The target is an NAD-dependent epimerase/dehydratase family protein from Sphingobacteriaceae.

Target sequence: MRVLVTGSSGRLGAVTVQHLRTHGHDVTGIDLIPAETTDALIDILNKDAVLAVTQNIDAIIHTAAIHGKHYELNYPREAFIDVNIYGTLNLLNACVTNGISKLLYTSTTSIYGDV

Starting antibody Fv, with heavy (HC) and light (LC) chains each numbered sequentially: VH: QVQLQESGAELVRPGASVKLSCKASGYSSIFYFMNWVKQRPGQGLEWIGNIYSFDGDINYNQKFKDKATLTVDKSSNTAYIQLSSPTSEDSAVYYCTRLDSLKVYWGQGTTLTVSA VL: DIQLTQSPALMSASPGEKVTMTCSASSSVKSLYWYQQKPRSSPKPWIYLASKLASGVPARFSGSGSGTSYSLTISSMEAEDAATYYCQQLQRYPFTFGGGTKLELK

Backbone model:
Amino acid sequence: MRVLVTGSSGRLGAVTVQHLRTHGHDVTGIDLIPAETTDALIDILNKDAVLAVTQNIDAIIHTAAIHGKHYELNYPREAFIDVNIYGTLNLLNACVTNGISKLLYTSTTSIYGDV
Amino acid sequence: QVQLQESGAELVRPGASVKLSCKASGYSSIFYFMNWVKQRPGQGLEWIGNIYSFDGDINYNQKFKDKATLTVDKSSNTAYIQLSSPTSEDSAVYYCTRLDSLKVYWGQGTTLTVSA
Amino acid sequence: DIQLTQSPALMSASPGEKVTMTCSASSSVKSLYWYQQKPRSSPKPWIYLASKLASGVPARFSGSGSGTSYSLTISSMEAEDAATYYCQQLQRYPFTFGGGTKLELK
Repeated sequence: MRVLVTGSSGRLGAVTVQHLRTHGHDVTGIDLIPAETTDALIDILNKDAVLAVTQNIDAIIHTAAIHGKHYELNYPREAFIDVNIYGTLNLLNACVTNGISKLLYTSTTSIYGDV
Repeated sequence: QVQLQESGAELVRPGASVKLSCKASGYSSIFYFMNWVKQRPGQGLEWIGNIYSFDGDINYNQKFKDKATLTVDKSSNTAYIQLSSPTSEDSAVYYCTRLDSLKVYWGQGTTLTVSA
Repeated sequence: DIQLTQSPALMSASPGEKVTMTCSASSSVKSLYWYQQKPRSSPKPWIYLASKLASGVPARFSGSGSGTSYSLTISSMEAEDAATYYCQQLQRYPFTFGGGTKLELK
């Protein structure tokens, strides 16, 4: 199966890419940070790039998110909305446009403020 | 569309510190890496490093770690490269580049000449 | 560091000839890019992710390859294609470039 993994340089994303590859899947990792598990440096806020990278994808595993570290750095609330909502909307629109019927969205383990 | 505008050409004496700038406009994302690339006359391209626009996190090419200092002013969307103790080996065109997903945007380049 | 070796360093082609140049990586990469540079100009994005043409790049250009071996091909040389071509990997820091292939009109 051809699988796209967002957040592929993060802890969960990297393990997900590695696991899927050992099970024979054709995995494309995307992130802003380079890693062995990241095949393209793509910002999910870029609609055209998301559409292009999903043209030959059967399923998406979405692990990218802004997390509590960004909140601790006093990120504007609009930045959280941009990444967590509009980035996800770009992936959903790509599923409609490119005929992708399977999307798994992982919940972030980060929370706003101290836990 | 992202546009990158670099500062003008510089002529400096050896040892006189110099700071070049690159202003980003056109795209509103505040989450990007600004890269710097060096090209000496008649030679190839060398990646110097990059800096994350939001928190200033830096990745240097080890070759340039003691030569270049990267900074960013996120309020003006401007990235800077400062070259310490310039020599004739630092005479080059300096490009800023930004990866916007699949596309790479390049500034027009700033020519630095270090006088003999 | 991942070393990129471009071959040949210099080549000539007559109009209409097929041109192929290579970029060899010291370890496996997937994120490979090509740029076209003409004198006194900044490099222009030419090919993304080994095979995707940048906006405005003529269809006579193509890119191929995987792992450690990549190529850029011009199906039919035109005078305007005379330039220096660089590859770059964005897989691992430092984001190294190849040494370039200078393509001249014969």

No experiment stands behind the structures or binding outcomes described here; all are computed predictions.

The likely effect of HC F33->Y + HC F54->L is that binding gets weaker than in the starting design, the initial reference. In that design, HC F33 in CDR-H1 rests on target I33, and HC F54 in CDR-H2 lies against target Y75 and P76. The variant adds a hydroxyl to one ring and removes the other ring. It cannot be placed reliably on the target, and the two effects cannot be separated.

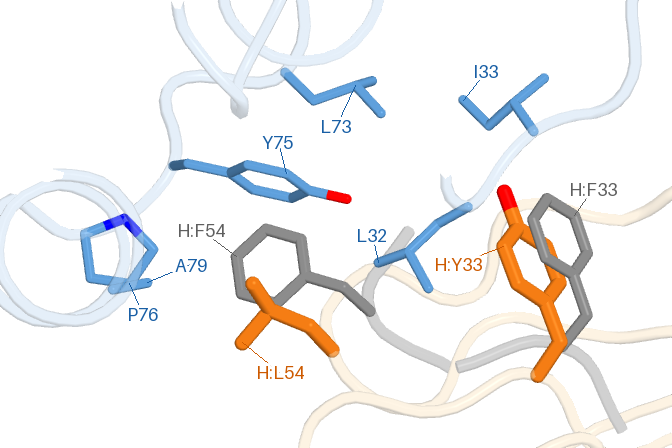
HC F33->Y + HC F54->L near target I33, Y75 and P76, with old side chains in gray, new ones in orange and target residues in blue. Throughout, dashed lines are the polar contacts of just the one model drawn; some don't hold up in repeat predictions, and the text doesn't count them.

Variant HC S101->W + LC F95->S is modelled as a severely compromised binder. HC S101 in CDR-H3 fits against target I42 and N46 and hydrogen-bonds to the D43 backbone, while LC F95 in CDR-L3 covers target P34 and L41. No dependable pose emerges. Tryptophan may crowd a site suited to serine, and serine may leave a hydrophobic patch uncovered.

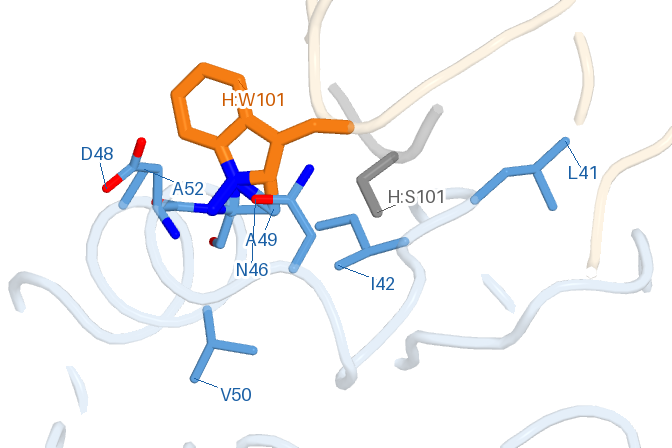
HC S101->W with target I42, N46 and A49.

Relative to the reference, LC F95->V is predicted to make the antibody a much poorer binder. This lone replacement is enough to leave the binding mode uncertain. Valine is hydrophobic but short, so reaching target P34 and L41 probably takes a larger side chain.

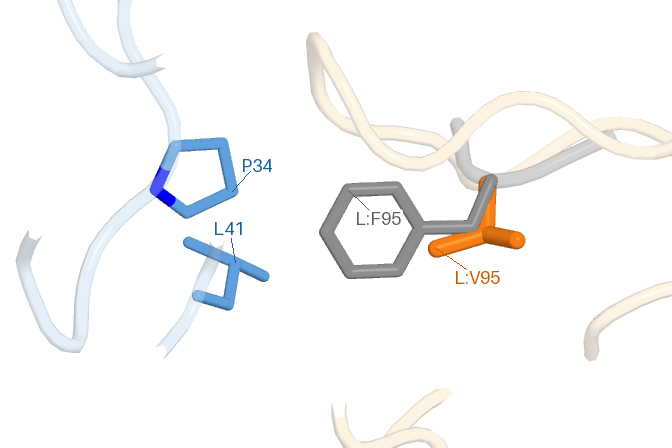
LC F95->V with target P34 and L41.

Computed for HC F54->Y: tighter binding to the target. Tyrosine keeps the ring against target Y75 and P76, while HC F31 loses its contact with target V83. The added hydroxyl may suit a partly exposed position, but the contacts do not explain the gain. This variant becomes the reference.

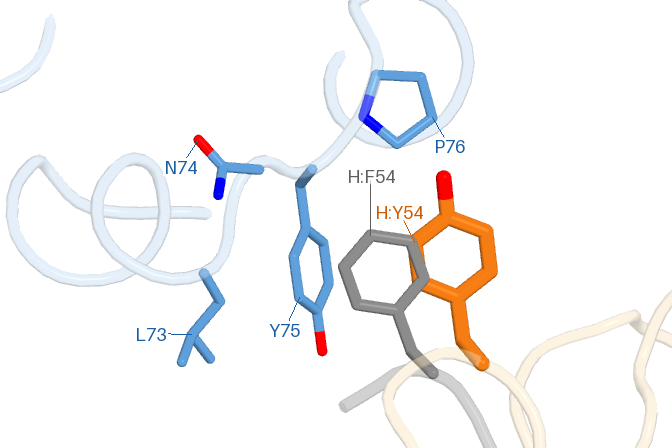
HC F54->Y with target N74, Y75 and P76.

The likely effect of HC D100->P + HC S101->T is that binding gets much weaker. Proline cannot make the side-chain hydrogen bond that HC D100 forms with target N46, and it restricts the CDR-H3 backbone. Threonine retains a hydroxyl but adds a methyl group near target I42 and D43. Either could be why the model finds no trustworthy pose.

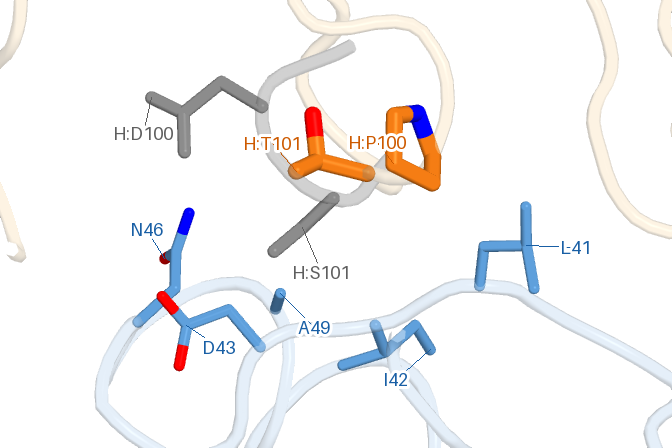
HC D100->P + HC S101->T with target I42, D43 and N46.

Variant LC L49->T behaves in the prediction as a badly compromised binder. LC L49 in CDR-L2 leans on target A40, and with threonine the complex is no longer well defined. A shorter, more polar side chain plausibly makes a poor partner for the small, nonpolar alanine.

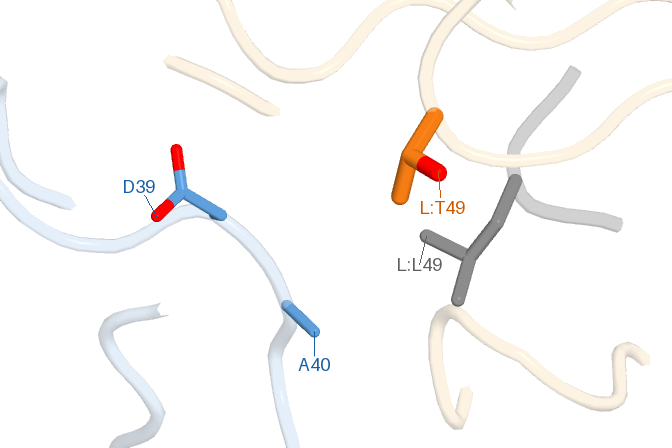
LC L49->T with target D39 and A40.

Relative to the reference, LC Y93->S gives a far poorer predicted binder. The LC Y93 ring in CDR-L3 lies on target P34, a favorable pairing of aromatic and proline rings. Serine offers a hydroxyl without that broad surface, and its variant has no reliable placement.

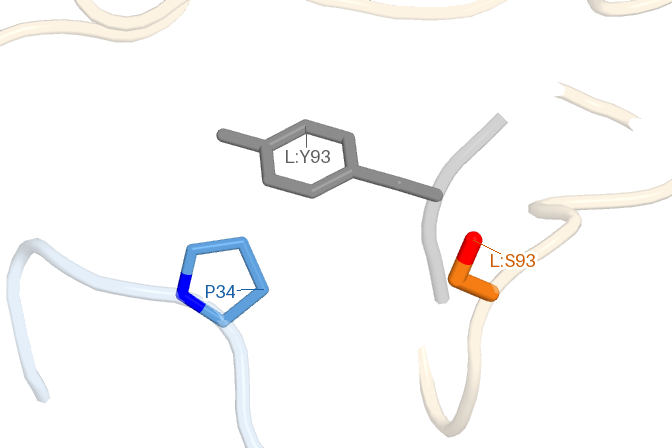
LC Y93->S with target P34.

Computed for LC Y93->T: much weaker binding to the target. The pose is again unresolved. Threonine's extra methyl group apparently does little to replace the tyrosine over target P34.

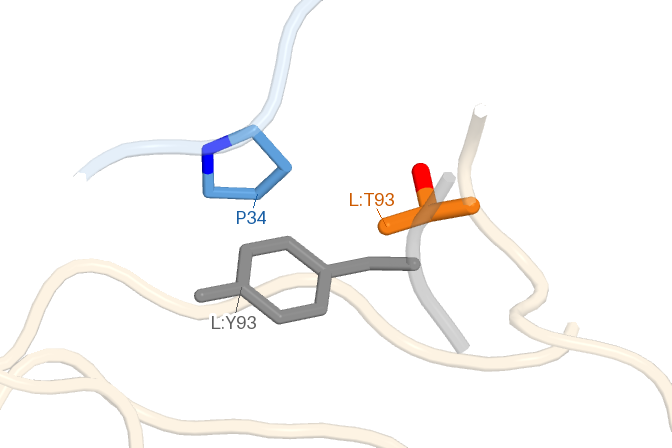
LC Y93->T with target P34.

The likely effect of HC F31->Y + LC Y93->F is that binding gets weaker. HC F31 in CDR-H1, which touches target Y75 and A79, gains a hydroxyl, while the LC ring on target P34 loses one. Both positions stay aromatic, yet the model cannot settle on an arrangement. The pair does not reveal what each replacement contributes.

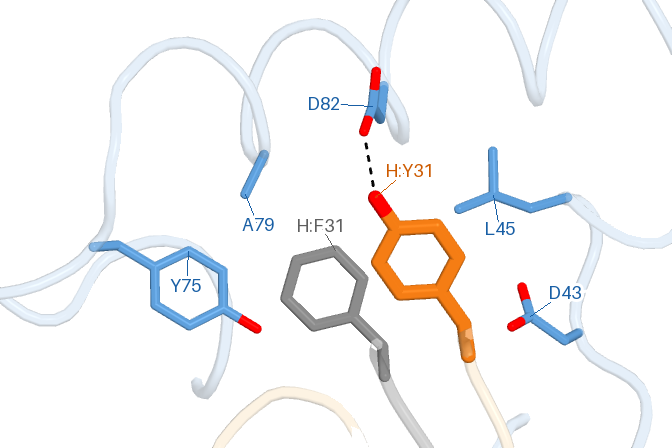
HC F31->Y with target D43, L45, Y75 and A79.

Variant HC D100->N + LC L49->K is modelled as a severely compromised binder. Asparagine could still hydrogen-bond to target N46, though it lacks aspartate's charge, and lysine brings a charge to the nonpolar contact with target A40. No credible pose results. The outcome fits a preference for leucine at LC 49, but the HC replacement may also matter.

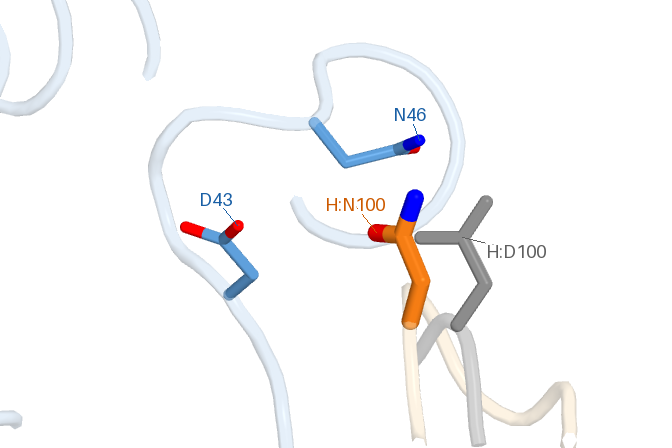
HC D100->N with target D43 and N46.

Relative to the reference, LC Y93->F alone is expected to make the antibody a much poorer binder. The binding mode becomes uncertain even though a ring remains available for target P34. Together with the serine and threonine results, this suggests that the position needs both ring and hydroxyl, although no partner for the hydroxyl is evident.

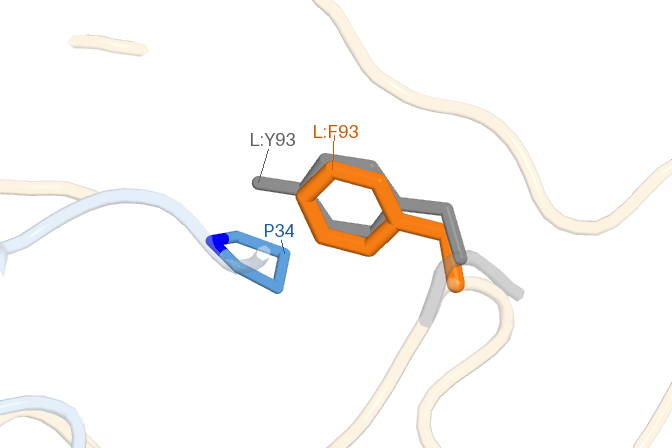
LC Y93->F with target P34.

Computed for HC D55->V + LC F95->L: weaker binding to the target, with a shifted pose. HC D55 in CDR-H2 only grazes target L73, whereas valine lies against target Y75. Leucine at LC 95 keeps no lasting contact where phenylalanine covers target P34 and L41.

HC F31 now reaches target D43 and L45, and its backbone hydrogen-bonds to N46. However, HC L99 leaves target L41, and HC S101 loses both I42 and its bond to the D43 backbone. Removing the LC ring is a plausible cost, given LC F95->V, but it is not isolated here.

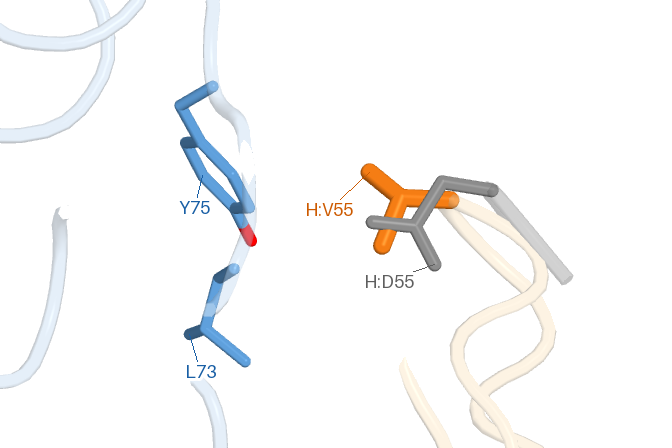
HC D55->V with target L73 and Y75, the old binder superimposed on the new pose.

The likely effect of HC Y54->L is that binding gets neither appreciably stronger nor weaker. Leucine holds on to target Y75 and gives up P76, so a ring appears dispensable here. That casts some suspicion on HC F33->Y in the opening pair, though the background differs. The reference keeps tyrosine.

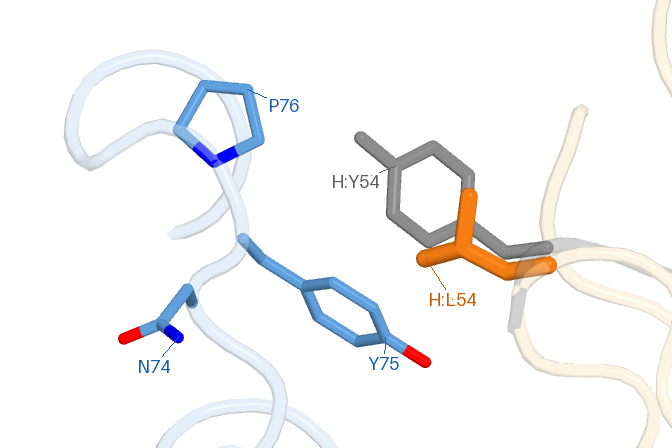
HC Y54->L with target Y75 and P76.

Variant HC F33->I + LC Y93->R behaves in the model as a heavily compromised binder. Isoleucine removes the flat ring beside target I33, and arginine puts a flexible, charged chain where tyrosine meets target P34. No dependable complex is obtained. Since the other LC Y93 replacements also fare badly, this says little about isoleucine at HC 33.

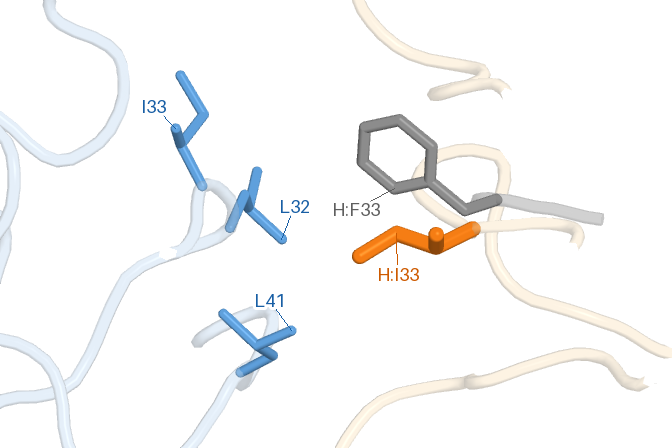
HC F33->I with target L32, I33 and L41.

Relative to the reference, HC F31->Y + HC D55->N makes the antibody a better predicted binder. The pose shifts, and HC 31 moves from target Y75 and A79 to D43, L45 and N46, with its backbone hydrogen-bonding to N46. HC N55 hydrogen-bonds to target Y75, where aspartate only brushes L73. HC F33 gains target L41, and HC Y52 both touches and hydrogen-bonds to target D43. In exchange, HC Y54 leaves target Y75, HC L99 leaves L41, and HC S101 leaves I42.

Tyrosine may suit the more polar surroundings, and a neutral amide may be easier than aspartate to bring against this acidic target. Neither earns the credit alone, and phenylalanine makes similar HC 31 contacts in the earlier shifted pose. Both replacements enter the reference.

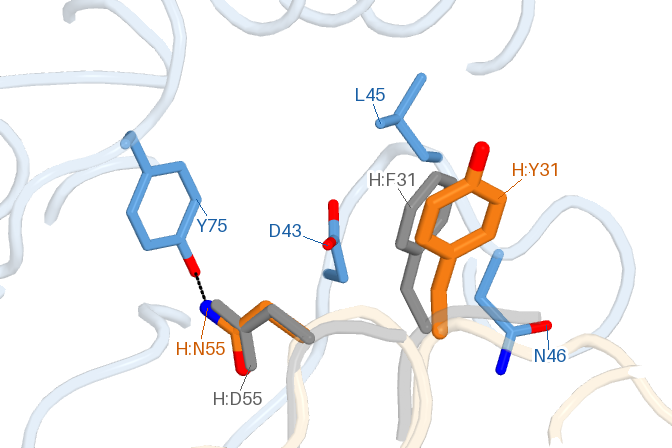
HC F31->Y + HC D55->N with target D43, L45, N46 and Y75, the old binder superimposed on the new pose.

Computed for LC Y93->F on this new reference: much weaker binding to the target. This time the pose is defined, and phenylalanine still lies on target P34, while LC K30 loses its contact with target R21. These contacts hardly account for so large a drop, but the preference for tyrosine holds in both backgrounds.

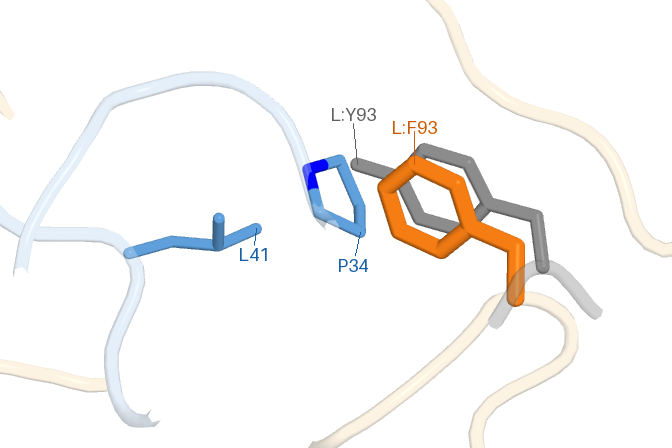
LC Y93->F with target P34 and L41.

The likely effect of LC R92->L is that binding gets stronger. This CDR-L3 arginine forms a salt bridge with target E36 in the starting design, but in the current reference it merely skims P34. Leucine settles against target P34 and A35, and LC S31 gains contact with target D39. A compact hydrophobic side chain probably serves this proline-alanine stretch better than a charge without a steady partner. The replacement is carried forward.

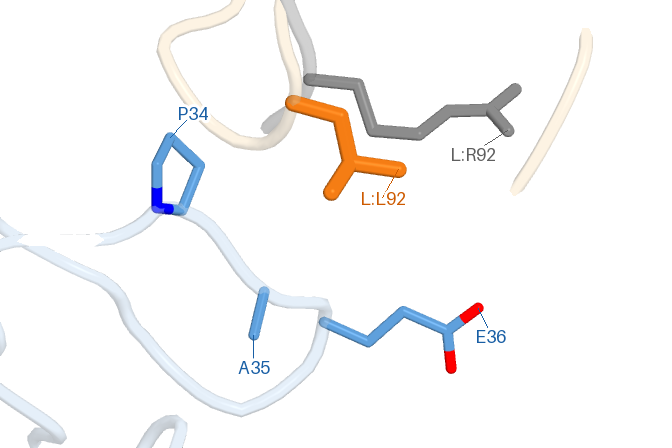
LC R92->L with target P34, A35 and E36.

Variant HC F33->W is modelled as a compromised binder. Phenylalanine now sits against target L32 and L41, and tryptophan trades that packing for a hydrogen bond to the L32 backbone. HC N55 gains contact with target Y75, and HC S101 recovers I42 and the D43 backbone bond but loses A49. HC Y31 loses its hold on target N46, including the hydrogen bond. The larger ring seems to unsettle its neighbors, and the new polar contacts apparently do not compensate. The reference keeps phenylalanine.

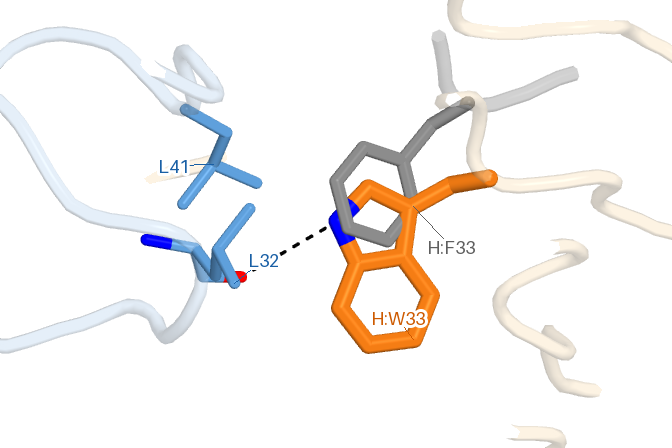
HC F33->W with target L32 and L41.

The best design overall carries HC F31->Y + HC F54->Y + HC D55->N + LC R92->L. It is predicted to bind far better than the starting design, with moderate confidence in its interface.

Final sequence: VH: QVQLQESGAELVRPGASVKLSCKASGYSSIYYFMNWVKQRPGQGLEWIGNIYSYNGDINYNQKFKDKATLTVDKSSNTAYIQLSSPTSEDSAVYYCTRLDSLKVYWGQGTTLTVSA VL: DIQLTQSPALMSASPGEKVTMTCSASSSVKSLYWYQQKPRSSPKPWIYLASKLASGVPARFSGSGSGTSYSLTISSMEAEDAATYYCQQLQLYPFTFGGGTKLELK

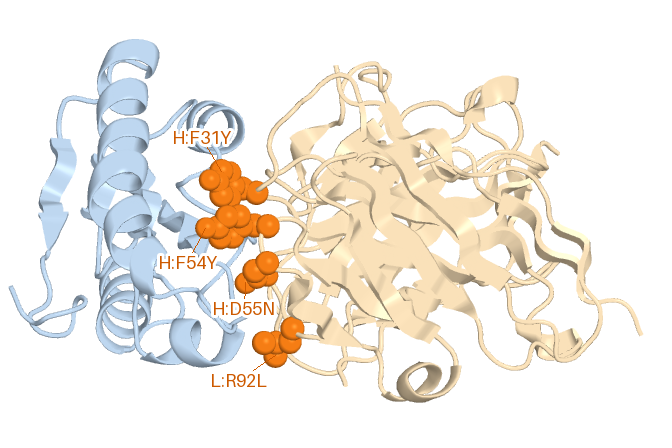
The whole final complex, with the target in pale blue, the binder in pale orange and the side chains that differ from the start as orange spheres.

The predictions favor a binder that covers the target loop from L32 to N46 with closely fitted hydrophobic side chains and hydrogen bonds. Target P34 is central, met by leucine at LC 92, tyrosine at LC 93 and phenylalanine at LC 95, which also reaches L41. LC Q91 hydrogen-bonds to the backbone of target A35, E36 and T38, and LC S31 to that of D39, though neither position is varied.

On the HC, the favored arrangement puts phenylalanine at 33 against target L32 and L41, tyrosine at 31 along D43, L45 and N46, and the unchanged Y52 on D43. HC S101 and L102 meet the target helix at A49 and V53. Asparagine at HC 55, which in the final model bonds to the target L73 backbone, is supported only together with HC Y31. HC 54 appears more tolerant, with tyrosine and leucine about equal in the earlier pose.

The predictions argue against replacing LC Y93, even with phenylalanine, shrinking LC F95, putting threonine at LC 49 or enlarging HC F33 to tryptophan. They also advise caution at HC D100 and S101, although those positions change only in pairs of replacements. Near target P34 and A35, they favor close nonpolar packing at LC 92 over a loosely engaged arginine.